# Fitting a nanobody to an acidic helical surface

How does a binder grip a surface where carboxylates sit among small hydrophobic patches? Covering a leucine is usually favorable, but covering an aspartate or glutamate strips away water whose hydrogen bonds need replacing. A largely helical site on a Fido domain-containing protein from Actinomycetes poses this problem for a 124-residue nanobody.

Target sequence: MSELFVPSYADVMAIAARLGVAVRDPGLVESAVARPRSTVFGADAYPDLWTKAAALLQSLVRNHPFVDGNKRIGWIAATAFLTVNGAVTRRRLAALDQDTAYDLVIAVSTGQLREIDQIAEALRDLY

Starting nanobody: EVQLVESGGGLVQPGGSLRLSCAASGFIISRFSSIGWVRRAPGKGEELVARLDLKNGETSYADSVKGRFTISADISKNTAYLQMNSLRVEDTAVYYCAKGLVLRSSGKFLIIYWGQGTLVTVSS

Folding the sequences together gives this model.
Amino acid sequence: MSELFVPSYADVMAIAARLGVAVRDPGLVESAVARPRSTVFGADAYPDLWTKAAALLQSLVRNHPFVDGNKRIGWIAATAFLTVNGAVTRRRLAALDQDTAYDLVIAVSTGQLREIDQIAEALRDLY
Amino acid sequence: EVQLVESGGGLVQPGGSLRLSCAASGFIISRFSSIGWVRRAPGKGEELVARLDLKNGETSYADSVKGRFTISADISKNTAYLQMNSLRVEDTAVYYCAKGLVLRSSGKFLIIYWGQGTLVTVSS
Repeated sequence: MSELFVPSYADVMAIAARLGVAVRDPGLVESAVARPRSTVFGADAYPDLWTKAAALLQSLVRNHPFVDGNKRIGWIAATAFLTVNGAVTRRRLAALDQDTAYDLVIAVSTGQLREIDQIAEALRDLY
Repeated sequence: EVQLVESGGGLVQPGGSLRLSCAASGFIISRFSSIGWVRRAPGKGEELVARLDLKNGETSYADSVKGRFTISADISKNTAYLQMNSLRVEDTAVYYCAKGLVLRSSGKFLIIYWGQGTLVTVSS
């Protein structure tokens, strides 16, 4: 009985459909949506909402499961994860500085920002 | 497109002062912005000399420039500044304005965008 929301494969595919983009590698979408629930020796690999969101974002923006729009899809999925689970209110999301958010997504996509704890810290700092 | 254009460099004698400006376009300097100044001296690597995190007003300076350099920003002019006082010959470098992200836990400044640079020469 988990109260944790994680975007499903179908949820991410619906985002892609709304953006008019095609999947390149559906297995990479499955891998991305599996990360937030990943465990190591029975404990969460990503122990809080921010590290879970960072893992989801990193997988979508770095592994390129879609032909195009991976940064947008990754951002939408990660923010849906954070808002539905209550880490971020819709008001704070609407007040978000778009330039800083874009810079964060760029840093993740290029690998300048690789460590999950650092990505999570940067995500938390946006709000 | 994000652009950073530096100005204010030139030739100055030791002990002198210069103020560098960094005009930003393609984005608005805001209370979430992190801006820095990086210098590259001949034959040397890049050194982050100053950083300003507008979220909390926090600044950071390289030991080599502490007490002599001051970073600031004027949001209304979309411009960042580096005030350089008590200049020394070793301050001779090309100075670059940078926009980036600050990692709070380490204080690391991740540079996303660079300007073209402005040359500062300190000599007698």

Every structure here, and every verdict on whether binding rises or falls, is computed rather than measured. Each mutant is built from and compared with the baseline, the best design so far. Edits are always to the binder, and numbering runs sequentially along each chain, not by an antibody scheme.

## L to N at position 101

Is this edit enhancing, neutral or detrimental for affinity?

Prediction: Detrimental. In the binder's third recognition loop, CDR3, L101 rests against target D103 and L104. Asparagine is similar in size but polar, so it probably suits that leucine poorly. The mutant has no reliable bound structure, and the starting design remains the baseline.

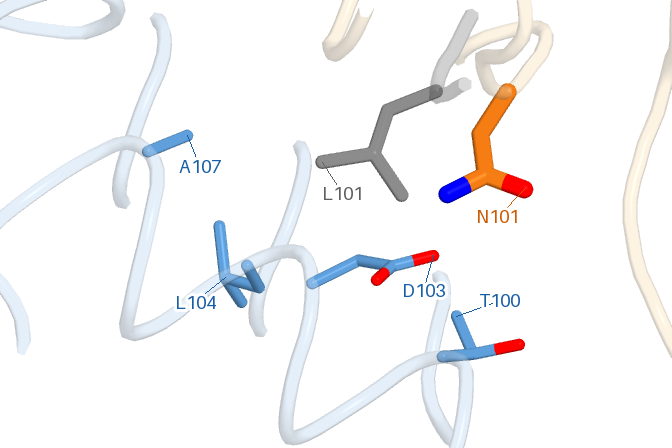
L to N at position 101, with the old side chain gray, the new one orange, and target T100, D103, L104 and A107 blue. Only one of the repeated predictions is pictured each time, with dashes for its possible hydrogen bonds; the text goes by what most predictions agree on, which may be fewer bonds.

## S to R at position 30, L to G at position 101

Does this mutant gain or lose affinity?

Prediction: It loses affinity. Binder S30, in CDR1, only grazes target D97, while glycine removes the whole side chain that covers target D103 and L104. Lost packing is a plausible cause, but the mutant's placement is uncertain and either edit could contribute.

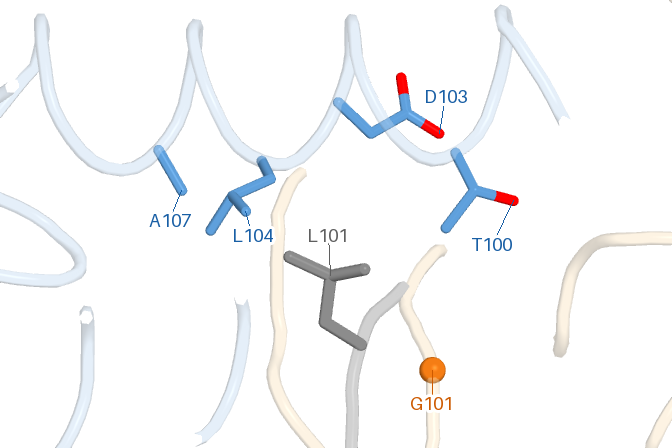
L to G at position 101, beside target T100, D103, L104 and A107.

## L to H at position 103, I to N at position 111

Is binding impaired by these edits?

Prediction: Yes, impaired. Binder L103 lies against target L113 and Q118, and binder I111 makes a backbone hydrogen bond to target Q112. Two polar replacements may disturb CDR3's fit, though no dependable complex emerges to show how.

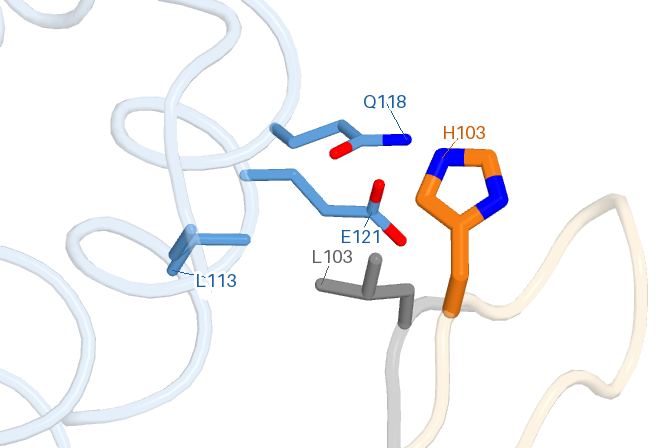
L to H at position 103, laid onto the baseline's pose near target L113, Q118 and E121.

## F to E at position 32, L to T at position 110

Do these edits make the nanobody a weaker binder?

Prediction: Yes, weaker. Binder F32 in CDR1 contacts target D97, and binder L110 in CDR3 contacts target L113. Glutamate could be repelled by the aspartate, and threonine offers the leucine less hydrophobic surface. The mutant cannot be placed with confidence.

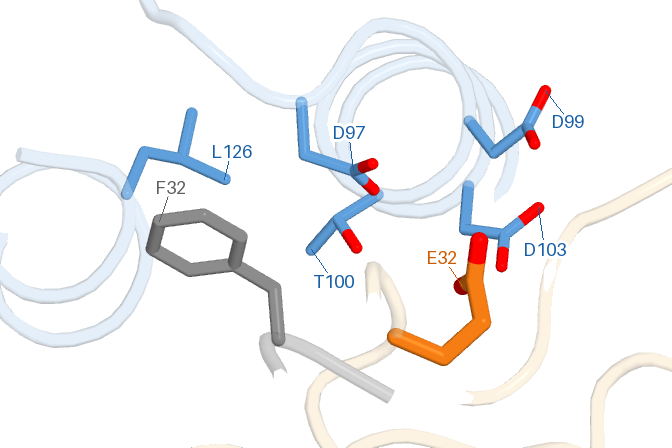
F to E at position 32, laid onto the baseline's pose near target D97, D99, T100 and D103.

## F to Y at position 32, V to L at position 102

Does this pair compromise recognition of the target?

Prediction: No, recognition improves greatly. The ring at position 32 moves from target D97 to D99, T100 and D103, and hydrogen bonds to D103. Tyrosine's hydroxyl plausibly lets it cover a carboxylate while supplying a polar partner. Binder position 102 only brushes target D125 before and after, though this mutant cannot separate the two edits.

Elsewhere, binder F27, S33 and L103 gain contacts with target D99, T100 and A122, respectively, while binder S105 loses a hydrogen bond to target E121. Both edits enter the baseline.

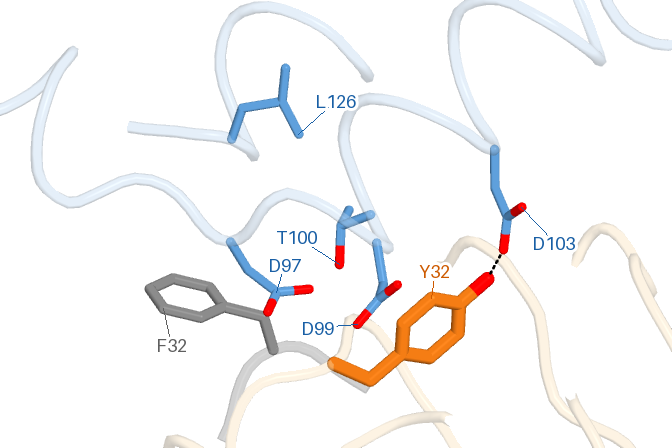
F to Y at position 32, among target D97, D99, T100, D103 and L126.

## R to K at position 104, K to L at position 108

Are these CDR3 edits enhancing, neutral or detrimental?

Prediction: Strongly detrimental. Binder R104 leans on target D125 and makes backbone hydrogen bonds to E121 and D125, while binder K108 hardly reaches target Q118. Lysine lacks arginine's broad guanidinium group, and leucine removes a positive charge near an acidic surface. Either might matter, and no trustworthy pose settles which.

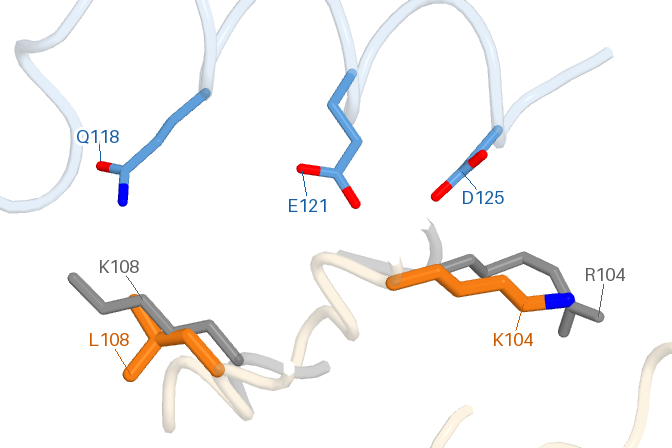
R to K at position 104 and K to L at position 108, near target Q118, E121 and D125.

## R to S at position 104, L to V at position 110

Does this mutant gain or lose affinity against the baseline?

Prediction: It loses a great deal. Binder S104 keeps the backbone bonds but trades arginine's packing against target D125 for a hydrogen bond. Binder V110 touches target L113 but no longer Q112, and binder F27 leaves target D99. The added bond apparently cannot repay the lost packing.

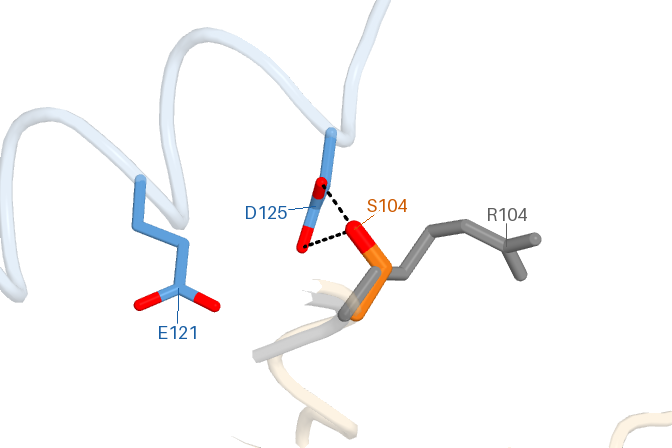
R to S at position 104, beside target E121 and D125.

## Y to N at position 32, K to S at position 108

Is binding impaired by this pair?

Prediction: Yes, severely. Asparagine can donate hydrogen bonds but probably cannot span target D99, T100 and D103 as tyrosine does. Binder K108, marginally in contact with target Q118, also loses its charge. With no convincing complex, the two effects remain entangled.

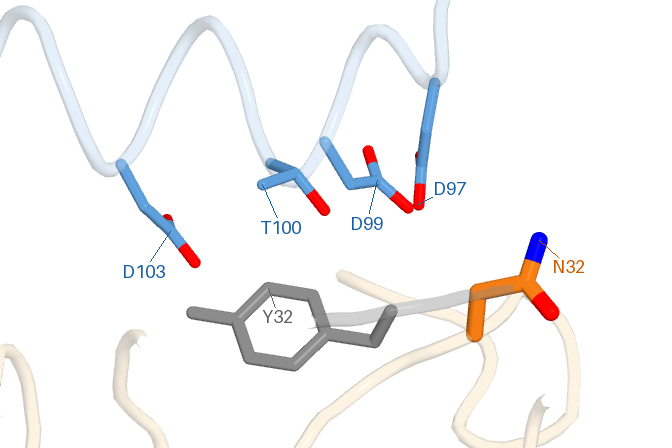
Y to N at position 32, near target D97, D99, T100 and D103.

## L to V at position 110

Does this edit alone make a weaker binder?

Prediction: No, a stronger one. Valine contacts target Q112 and L113 just as leucine does, and binder K108 now settles against target Q118. A shorter hydrophobic side chain may let the loop seat better. This mutant becomes the baseline, and it implicates R to S at position 104 in the earlier paired loss.

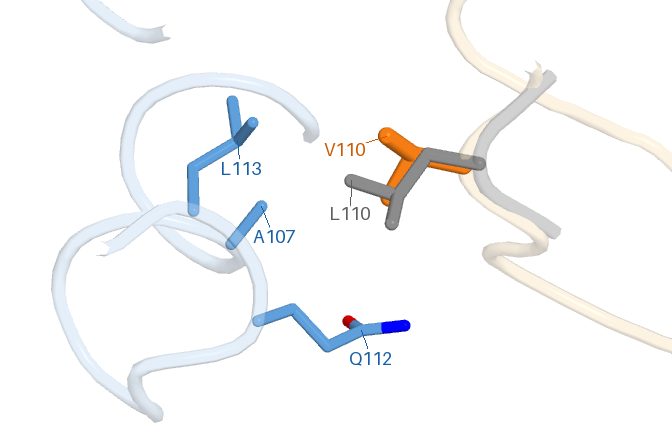
L to V at position 110, beside target A107, Q112 and L113.

## S to E at position 106

Does this edit compromise recognition?

Prediction: Yes, badly. Binder S106 in CDR3 hydrogen bonds to target E121 through both backbone and side chain. Glutamate, longer and probably repelled by that acid, engages target Q118 instead. Neighboring contacts reshuffle: binder S105 gains a hydrogen bond to target E121, but binder L103 and S105 stop packing against it, and binder R104 loses its backbone bond to target D125.

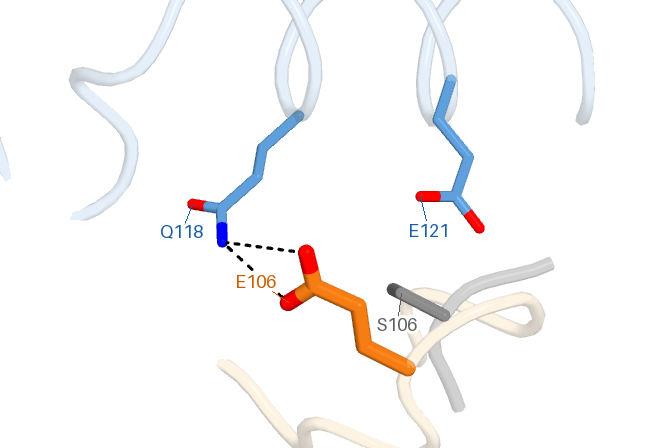
S to E at position 106, with target Q118 and E121.

## Y to Q at position 32

Is the effect on affinity enhancing, neutral or detrimental?

Prediction: Highly detrimental. Glutamine merely skims target D99 and D103, without tyrosine's hydrogen bond, and binder F27 loses target D99. New contacts from binder I112 to target I106 and A107 do not compensate. A flexible amide seems a poor substitute for a hydroxyl on a rigid ring.

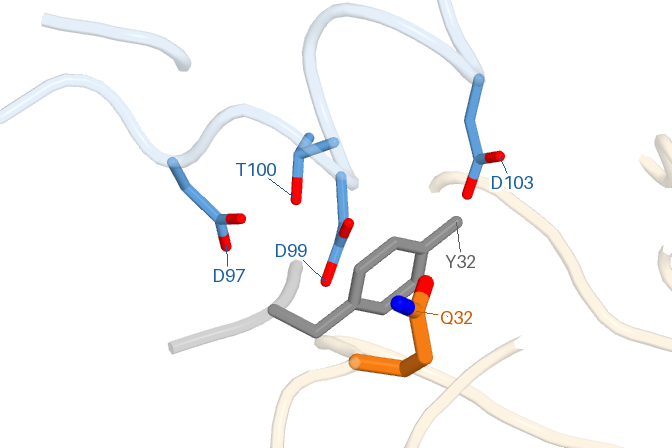
Y to Q at position 32, near target D97, D99, T100 and D103.

## G to P at position 26, S to V at position 106

Is affinity gained or lost with these edits?

Prediction: Lost, by a wide margin. Valine has no hydroxyl to offer target E121. Binder G26 scarcely meets target D99, but proline could constrain CDR1's backbone. Both explanations are tentative, since the mutant's pose is unresolved.

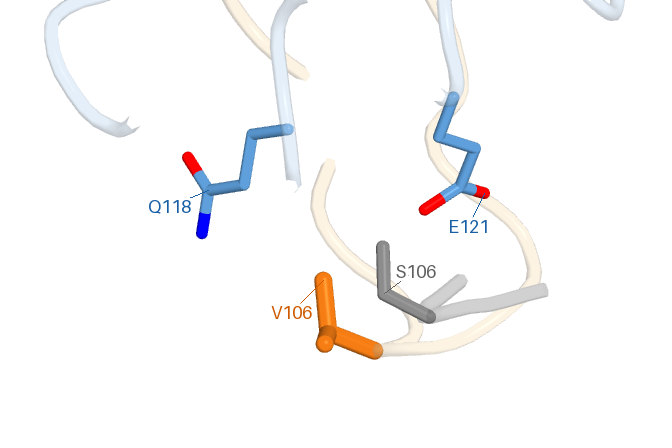
S to V at position 106, with target Q118 and E121.

## L to Q at position 102, L to Y at position 103

Do these neighboring edits impair binding?

Prediction: Yes, sharply. Binder L102 makes only glancing contact with target D125, whereas binder L103 nestles against target Q118, E121 and A122. Tyrosine may be too bulky there, but no reliable pose confirms this, and the glutamine could also contribute.

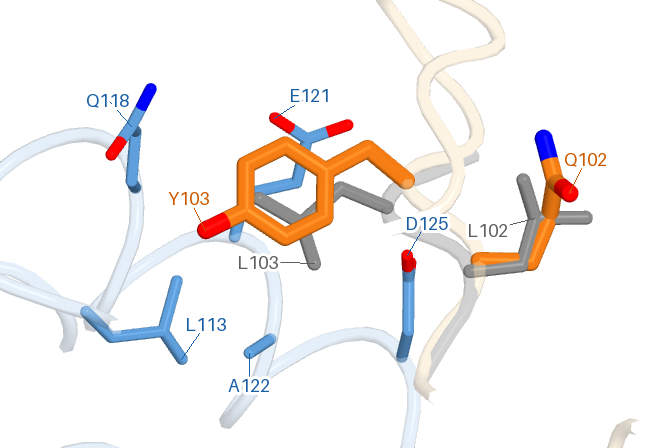
L to Q at position 102 and L to Y at position 103, near target L113, Q118, E121, A122 and D125.

## L to V at position 102, S to D at position 106

Is this mutant a weaker binder?

Prediction: Yes, much weaker. Position 102, at the fringe of target D125, returns to its original residue. Aspartate replaces a hydrogen bond donor to target E121 with a like charge. Repulsion would fit the glutamate result, although this mutant's bound arrangement is uncertain.

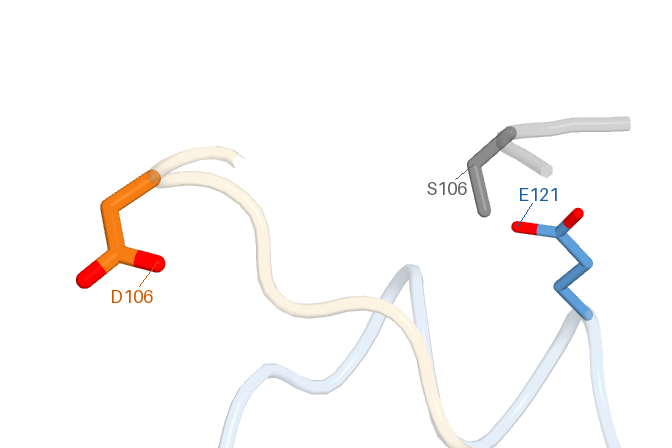
S to D at position 106, laid onto the baseline's pose beside target E121.

## Y to F at position 32, S to N at position 106

Is recognition compromised by these edits?

Prediction: Yes, heavily. Binder F32 falls back to target D97, giving up the hydrogen bond to target D103. Binder N106 loses serine's bonds to target E121 and only grazes Q118, while binder R104 lets go of target D125. Despite gains elsewhere, both loops lose contacts, so either edit could be responsible.

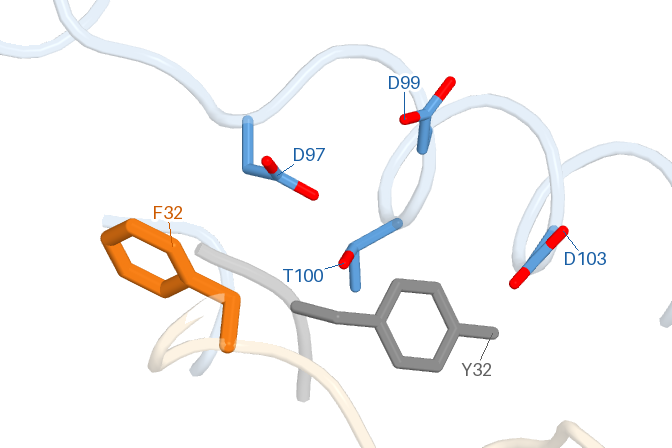
Y to F at position 32, near target D97, D99, T100 and D103.

## Y to F at position 32

Is removing just the hydroxyl enhancing, neutral or detrimental?

Prediction: Strongly detrimental. Phenylalanine keeps no consistent target contact, and binder F27 loses target D99. This isolates the hydroxyl and suggests that its bond to target D103 holds the ring, and nearby CDR1, in place. The baseline keeps tyrosine.

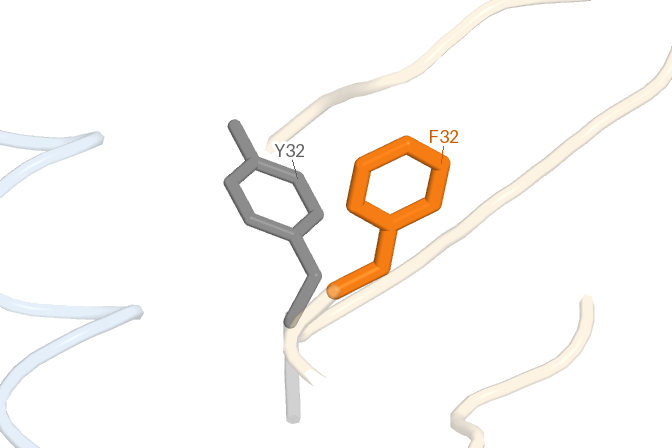
Y to F at position 32, with the baseline laid onto the mutant's pose and no target residues drawn.

## What this target wants from a binder

The best design carries F to Y at position 32, V to L at position 102 and L to V at position 110. It is predicted to bind far better than the start, with a confidently modelled interface.

Final nanobody: EVQLVESGGGLVQPGGSLRLSCAASGFIISRYSSIGWVRRAPGKGEELVARLDLKNGETSYADSVKGRFTISADISKNTAYLQMNSLRVEDTAVYYCAKGLLLRSSGKFVIIYWGQGTLVTVSS

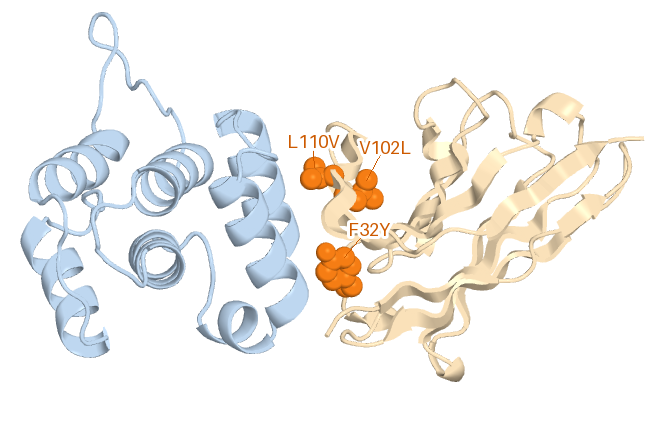
The final complex, with the target pale blue, the binder pale orange and side chains that differ from the start as orange spheres.

The predictions favor well-placed hydrogen bond donors for the target's acids. Target D103 takes a hydrogen bond from binder Y32 and a salt bridge from the untested binder K99. Target E121 is held by the backbone of binder residues 104 to 106 and by the small hydroxyl side chain of S106, while binder R104 lies along target D125.

Around these anchors, they favor aliphatic side chains: valine at binder position 110 against target Q112 and L113, leucine at 101 against target D103 and L104, and, less certainly, leucine at 103 against target Q118, E121 and A122. The contribution of binder L102 is never isolated.

They argue against removing the ring or hydroxyl at binder position 32, making 101 polar, shortening arginine at 104, or putting a larger or acidic residue at 106.